Editing a Minibinder Against a PqqD Family Protein

The target is a PqqD family protein from Colwelliaceae.

Target sequence: MLAQTNKYQLVSNVLFQKVDDETVILEPENGNYFTLDPVGTFMIENLQEGKSVGQVIELMNTKYEVSVEQVTTDLTELVSNMLAQNLMVEAN

Starting binder sequence: SEELIAQLTREFVEIDALFEELEREADEDDEEVRRFVKVYRKLKRHFEKLVEEYEELEARGEDEEAVEEAEEEIANVLKVMALLVERVIRRRRQ

Backbone model:
């Protein structure tokens, strides 16, 4: 679980390419890539604006009328996956 | 500049030709292949749209900073497209 006050940033050498409301994220060294649907794009964009985990959860709960539990799970999985692949770092 | 966009467009043609070869040889039942094709085509359409928007900005002769930002975005999309194609080529040779 991610702490509510934690902040996360994309690693600076990762390519973040938005197309409409979806995103392609690519690591240049090995060419591995990931796609984000509109919900994932919204979450990552808000983290890049400097919002904390708790702030993103609150926005998601309001915008999509989805439970705090579901949003927390979704955001935690997304960030954890990106941390494990060295695509994000903690920015506290 | 018109020179930079002409260069990027020539590179796009080369990358797209490689993509077409990869798609022609691809196993359409492979989920990773289908995802690659879908993602590449979204980027290609976006590249083409950005070039059209660049041409409109350039024709107006208004904001040089906006023109430079458009050029940078076009280059970034092409870089992502190239890296995707190169990854697939590299994996096939293994």
């Amino acid at each position: 679980m991610l702490a509510q006050t934690n902040k996360y940033q994309l690693v600076s050498n990762v390519l973040f390419q938005k197309v409409d409301d979806e995103t392609v994220i690519l690591e240049p060294e090995n060419g591995n890539y990931f796609t984000l649907d509109p919900v994932g794009t919204f979450m990552i964009e808000n983290l890049q604006e400097g919002k904390s985990v708790g702030q993103v959860i609150e926005l998601m709960n309001t915008k999509y009328e989805v439970s705090v539990e579901q949003v927390t799970t979704d955001l935690t999985e997304l960030v954890s996956n990106m941390l494990a692949q060295n695509l994000m770092v903690e920015a506290n | 500049s018109e020179e930079l966009i002409a260069q990027l467009t020539r590179e796009f043609v080369e990358i797209d030709a490689l993509f077409e070869e990869l798609e022609r040889e691809a196993d359409e039942d492979d989920e990773e292949v289908r995802r690659f094709v879908k993602v590449y085509r979204k980027l290609k359409r976006h590249f083409e749209k950005l070039v059209e928007e660049y041409e409109e900005l350039e024709a107006r002769g208004e904001d040089e900073e906006a023109v430079e930002e458009a050029e940078e975005e076009i280059a970034n999309v092409l870089k992502v497209m190239a890296l995707l194609v190169e990854r697939v080529i590299r994996r096939r040779r293994q």

All structures and changes in binding described here are computed predictions, not measurements.

The first design makes the edits L43K, V77I, V80Q and R87Y. In the binder's helix 2, L43 grazes target Q17 and V19. In helix 3, V77 rests on target Q17, V80 rests on L15, and R87 lies along G31, N32 and Y33, hydrogen bonding to the G31 backbone and N32. This sequence is predicted to bind far more loosely, and it cannot be placed reliably. Polar side chains at 43 and 80 probably suit the hydrophobic surface poorly. The starting sequence remains the current lead.

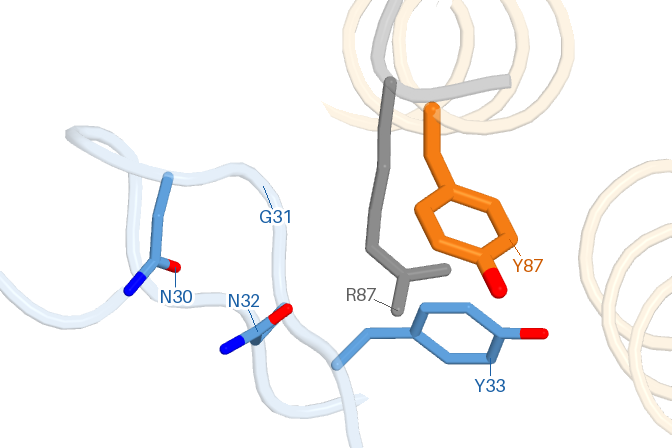
R87Y laid onto the earlier pose near target N30 to Y33, with the old side chain gray, the new one orange and target residues blue. The close-ups each come from a single predicted structure, whose polar contacts are dashed; the description keeps to bonds found in a majority of the models.

The next design combines K42S, E73D, V80H and L84E. Binder K42 forms a salt bridge with target E22, E73 brushes Q17, V80 meets L15, and L84 covers L26 and Y33. The edits leave the predicted hold much looser than the current lead's, with no dependable pose. Serine cannot keep the salt bridge, and burying glutamate against leucine and tyrosine is likely costly.

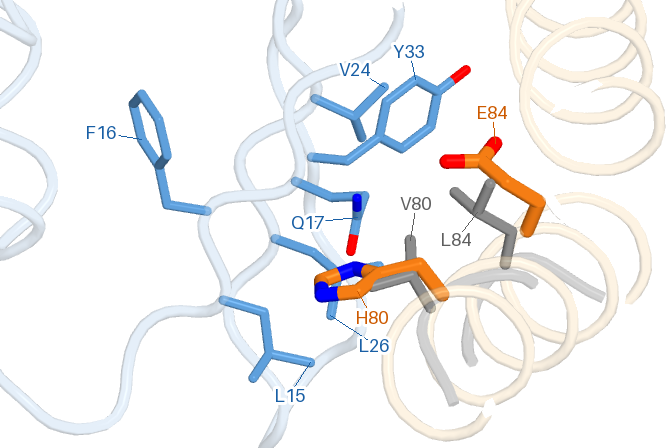
V80H and L84E laid onto the earlier pose near target L15, Q17, L26 and Y33.

H46Y, N76T and K79S follow. Binder H46, in helix 2, leans on target V19, while in helix 3 N76 skims Q17 and K79 lies against L15. Predicted affinity is reduced, and the binding position is uncertain. Tyrosine may be too bulky beside V19, and serine lacks the carbon chain with which lysine covers L15.

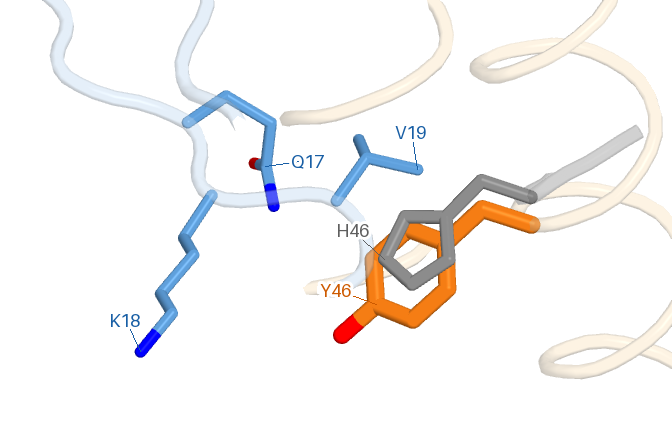
H46Y beside target Q17, K18 and V19.

L43M, L83F and L84H replace three binder leucines. L43 lies just within reach of target Q17 and V19, L83 contacts L26 and P28, and L84 contacts L26 and Y33. Carrying these edits, the binder is expected to attach far less firmly, and no clear pose emerges. Rigid rings, one of them polar, may fit badly around target L26.

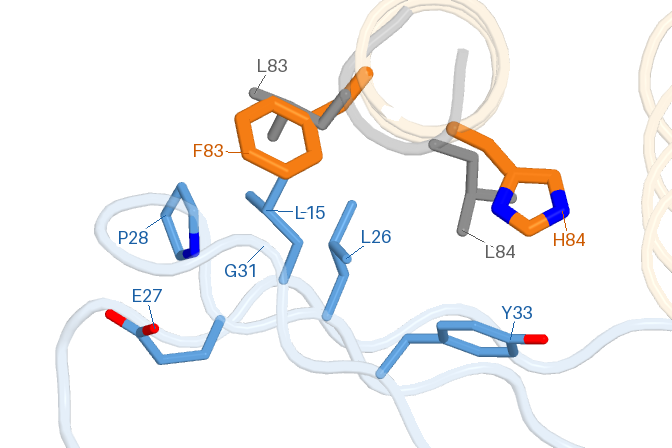
L83F and L84H near target L26, P28 and Y33.

Another design pairs R35V with L83V. Binder R35, in helix 2, grazes target Y33, and L83 spans L26 and P28. The pair is predicted to destabilize the complex. V35 settles against Y33, but V83 reaches only L26, and binder R87 no longer lies closely against target N32. Valine seems too short to span the patch that leucine covers.

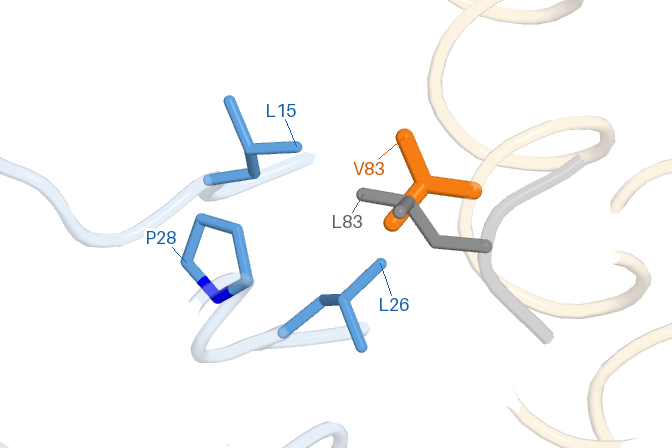
L83V with target L15, L26 and P28.

V39I, K42H, L84M and R87Y come next. Binder V39 rests on target V24, K42 pairs with E22, L84 covers L26 and Y33, and R87 hydrogen bonds to G31 and N32. The resulting sequence binds far more loosely in the prediction and has no trustworthy placement. Giving up the salt bridge and the arginine's hydrogen bonds together may be too costly, though no edit can be singled out.

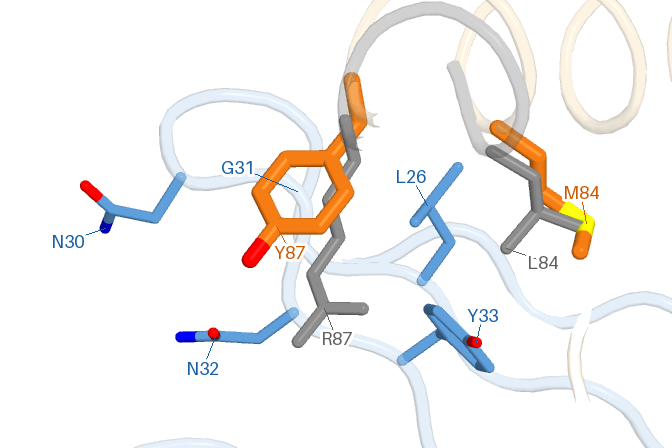
R87Y and L84M near target L26 and N30 to Y33.

F36M and K42Y both alter helix 2, where F36 lightly touches target Y33 and K42 pairs with E22. They leave the modelled hold much looser, again without a reliable pose. Tyrosine cannot complement the glutamate's charge, and every replacement of K42 so far accompanies a large predicted loss.

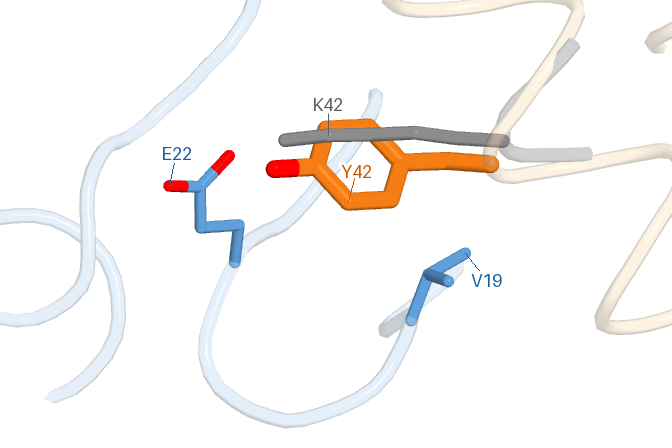
K42Y near target V19 and E22.

The following design carries L43I, K79I and L83A. Binder L43 skims target Q17 and V19, K79 lies against L15, and L83 bridges L26 and P28. Computed affinity falls. I43 finds V24, but I79 hardly reaches L15, A83 misses P28, and binder L84 loses L26. Shorter side chains on helix 3 probably leave this hydrophobic surface partly uncovered.

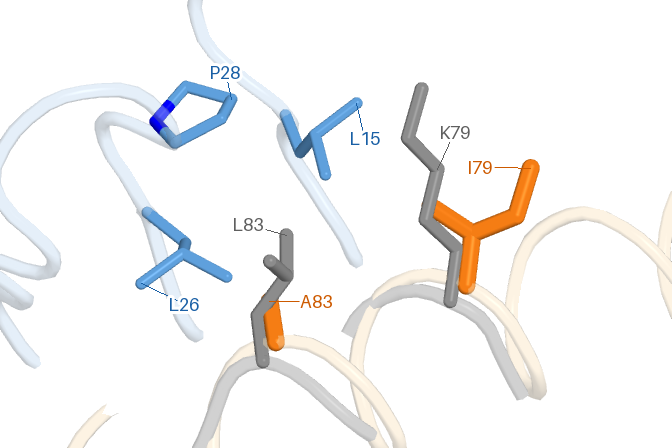
L83A and K79I with target L15, L26 and P28.

H46Q and E73Q introduce two glutamines. Binder H46 leans on target V19, and E73 brushes Q17. With these edits, the binder is predicted to attach more firmly, and the design becomes the current lead. Q46 lightly touches K18 and V19, Q73 has no lasting contact, and binder V77 eases away from Q17. These contacts do not explain the gain, although removing a negative charge may help against an acidic target.

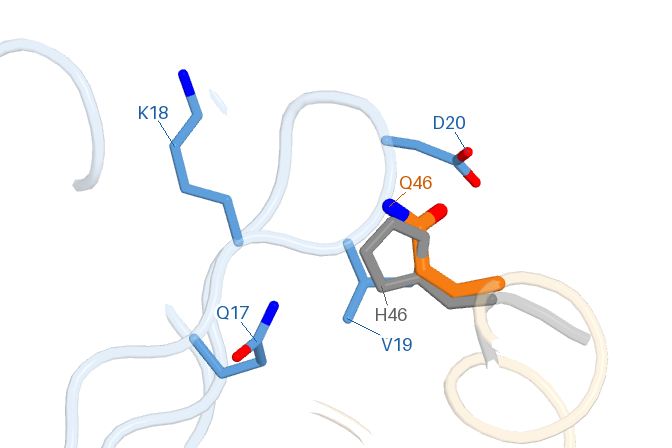
H46Q beside target Q17, K18, V19 and D20.

D27P, R35Q and L84M are added to that sequence. Binder D27 sits in a loop without steady target contact, R35 grazes target Y33, and L84 covers L26 and Y33. The edits stabilize the modelled complex and are carried forward in a new current lead. P27 stays off the target, Q35 skims target Y33 and T35, and M84 rests on Y33. Binder R87 loses Y33 and its bond to G31. Proline may stiffen the loop, and flexible methionine may suit the tyrosine ring, but the contacts show no obvious gain.

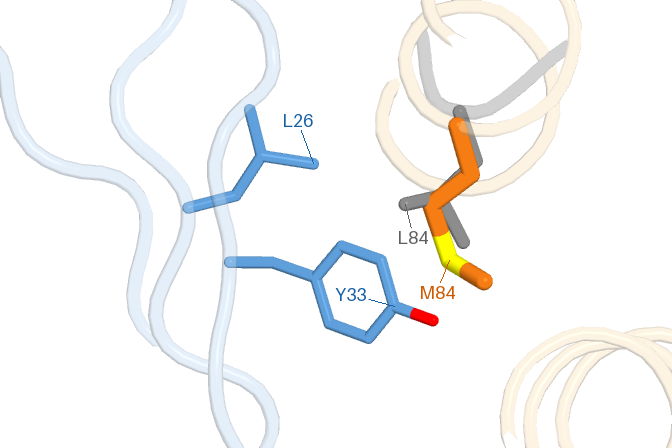
L84M with target L26 and Y33.

The next edits are K42N, Q46Y, N76V and K79F. In the current lead, K42 pairs with target E22, Q46 contacts V19 and hydrogen bonds to the K18 backbone, N76 brushes Q17, and K79 meets L15. This sequence is predicted to bind far more loosely, with no convincing pose. Loss of the salt bridge and a bulky tyrosine at 46, both seen in earlier weakened designs, are plausible causes.

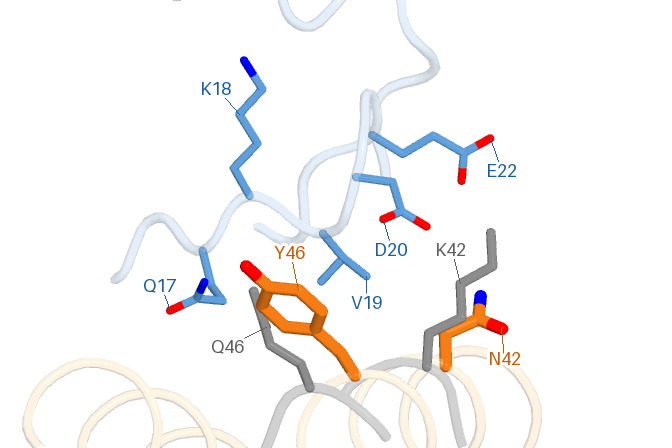
Q46Y and K42N near target Q17 to D20 and E22.

F36L and V80I make two hydrophobic swaps. Binder F36 grazes target Y33, and V80 now rests on L15 and Q17. The pair leaves the predicted hold looser than the current lead's. Both new residues keep the same partners, so the contacts offer no explanation. Removing the phenylalanine ring might disturb the support beneath helix 2.

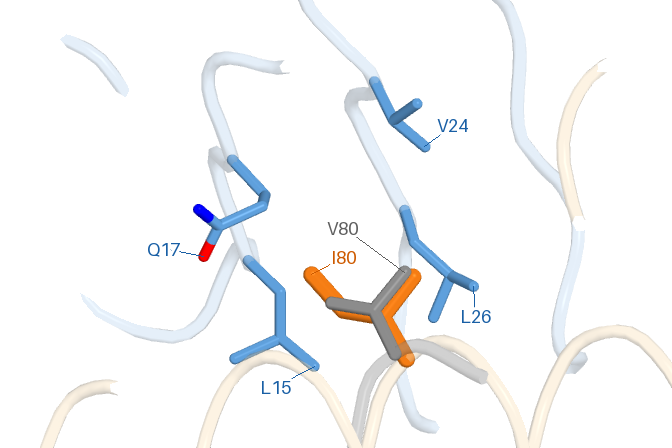
V80I with target L15, Q17, V24 and L26.

Q46H and V77I are tried together. Binder Q46 touches target V19 and bonds to the K18 backbone, while V77 only skims Q17. Predicted affinity is reduced. I77 sits more closely against Q17, and H46 keeps V19 but lacks the hydrogen bond. With the earlier gain from H46Q and E73Q, this suggests that flexible glutamine suits this strand better than histidine.

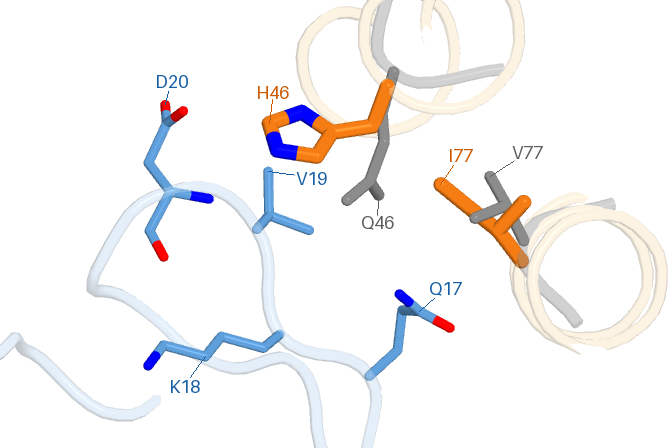
Q46H and V77I beside target Q17 to D20.

L43F, R45K and L83F follow. Binder L43 now rests on target V19, R45 has no steady contact, and L83 spans L26 and P28. So edited, the binder is expected to attach far less firmly. F43 reaches Q17, V19 and V24, and F83 keeps the leucine's partners, but binder M84 loses Y33 and R87 loses N32. The larger rings may prop the binder away from those neighboring target residues.

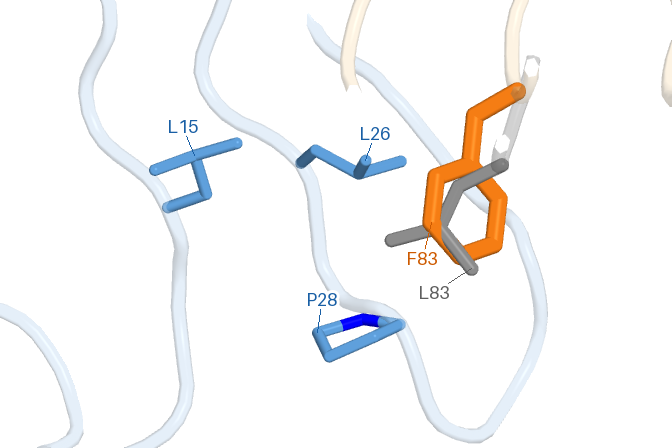
L83F with target L15, L26 and P28.

Another design combines D16E, V80I, L83I and R87F. Binder D16, in helix 1, has no steady contact. V80 meets target L15 and Q17, L83 meets L26 and P28, and R87 lies against G31 and hydrogen bonds to N32. The edits are predicted to stabilize the complex, and this becomes the current lead. E16 stays off the target, I80 extends to target F16 and L26, I83 keeps L26 and P28, and F87 lies across E29, N30 and G31. Binder V39 gains V24 and Y33, and L43 shifts from V19 to Q17. Broader nonpolar contact apparently outweighs the hydrogen bonds lost by binder residues 46, 87 and 90. V80I fared worse alongside F36L, and an aromatic at 87 fared worse as tyrosine, so the accompanying edits may matter.

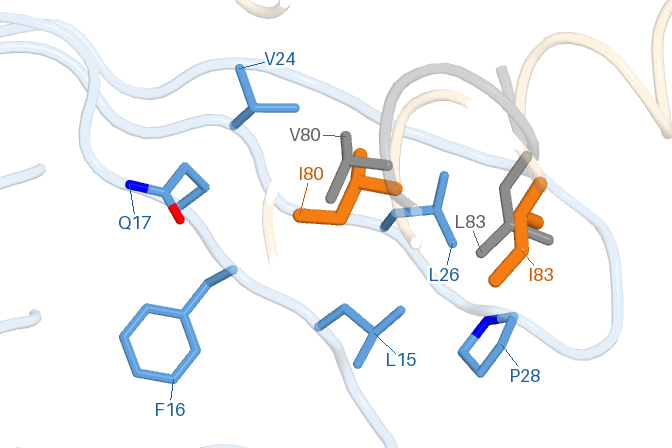
V80I and L83I with target L15, F16, Q17, V24, L26 and P28.

E11A and V77I come next. Binder E11, in helix 1, makes no lasting target contact, and V77 rests on target Q17. The sequence is predicted to bind about as tightly as the current lead, which is kept. A11 stays clear, I77 retains Q17, and binder M84 slips off L26. The extra carbon at 77 seems to add little, which points toward Q46H as the cause of the earlier loss with V77I.

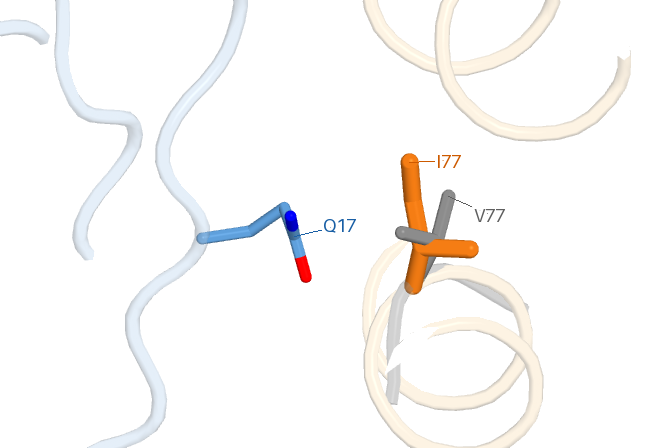
V77I beside target Q17.

E32D, Q46I and R91Y are made together. Binder E32, in helix 2, brushes target Y33, Q46 rests on V19, and R91, in helix 3, hydrogen bonds to the N30 backbone and N32. The edits leave the computed hold much looser. D32 and I46 keep their partners, but Y91 has no steady contact and binder M84 loses Y33. A new salt bridge from binder K49 to target D20 does not compensate. Losing the arginine's anchorage on the loop is a likely contributor.

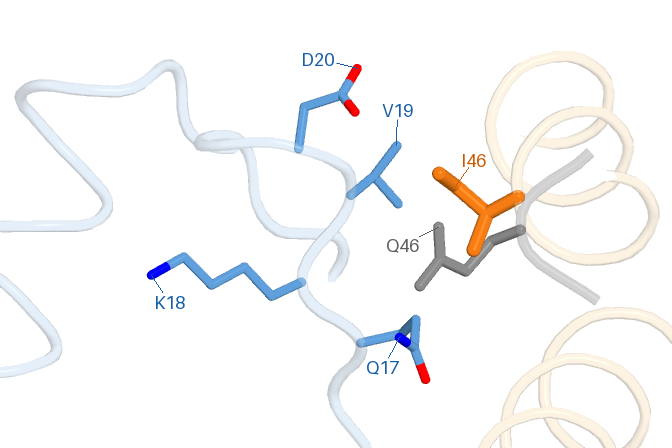
Q46I beside target Q17, K18, V19 and D20.

The best design overall carries D16E, D27P, R35Q, H46Q, E73Q, V80I, L83I, L84M and R87F. It has a confidently modelled interface and is predicted to bind far better than the start.

Final binder sequence: SEELIAQLTREFVEIEALFEELEREAPEDDEEVRQFVKVYRKLKRQFEKLVEEYEELEARGEDEEAVEEAEEQIANVLKIMAIMVEFVIRRRRQ

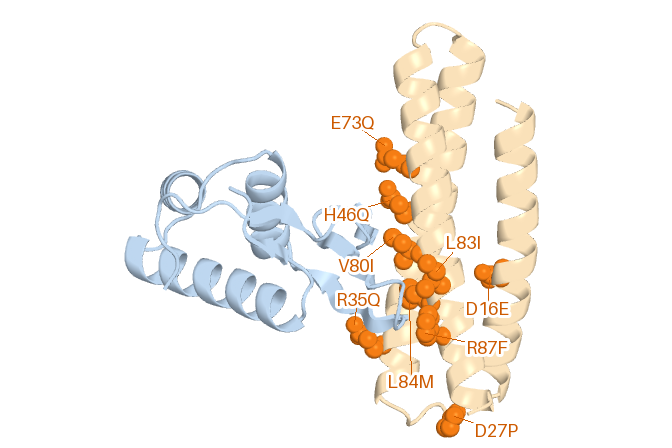
The whole final complex, with the target pale blue, the binder pale orange and side chains that differ from the start as orange spheres.

For this target, the predictions favor medium-sized hydrophobic side chains at the center of the interface. On helix 3, I80, I83 and M84 together cover target L15 to Q17, L26, P28 and Y33, while F87 lies over the loop from E29 to G31. On helix 2, V39 and L43 cover target V24, and F36 makes a backbone hydrogen bond to Y33. Around this center, the favored binder residues are long or polar: K42 to pair with target E22, Q46 beside V19, N76 to hydrogen bond with F16 and Q17, K79 along L15, and R91 to bond with N30 and N32. Binder position 77 appears to accept valine or isoleucine.

The predictions disfavor replacing binder K42 or R91, putting polar residues at 43, 80 or 84, shrinking 83 or enlarging it to phenylalanine, and placing tyrosine at 46 or 87. Because every design changes several residues at once, these preferences are inferences from combinations.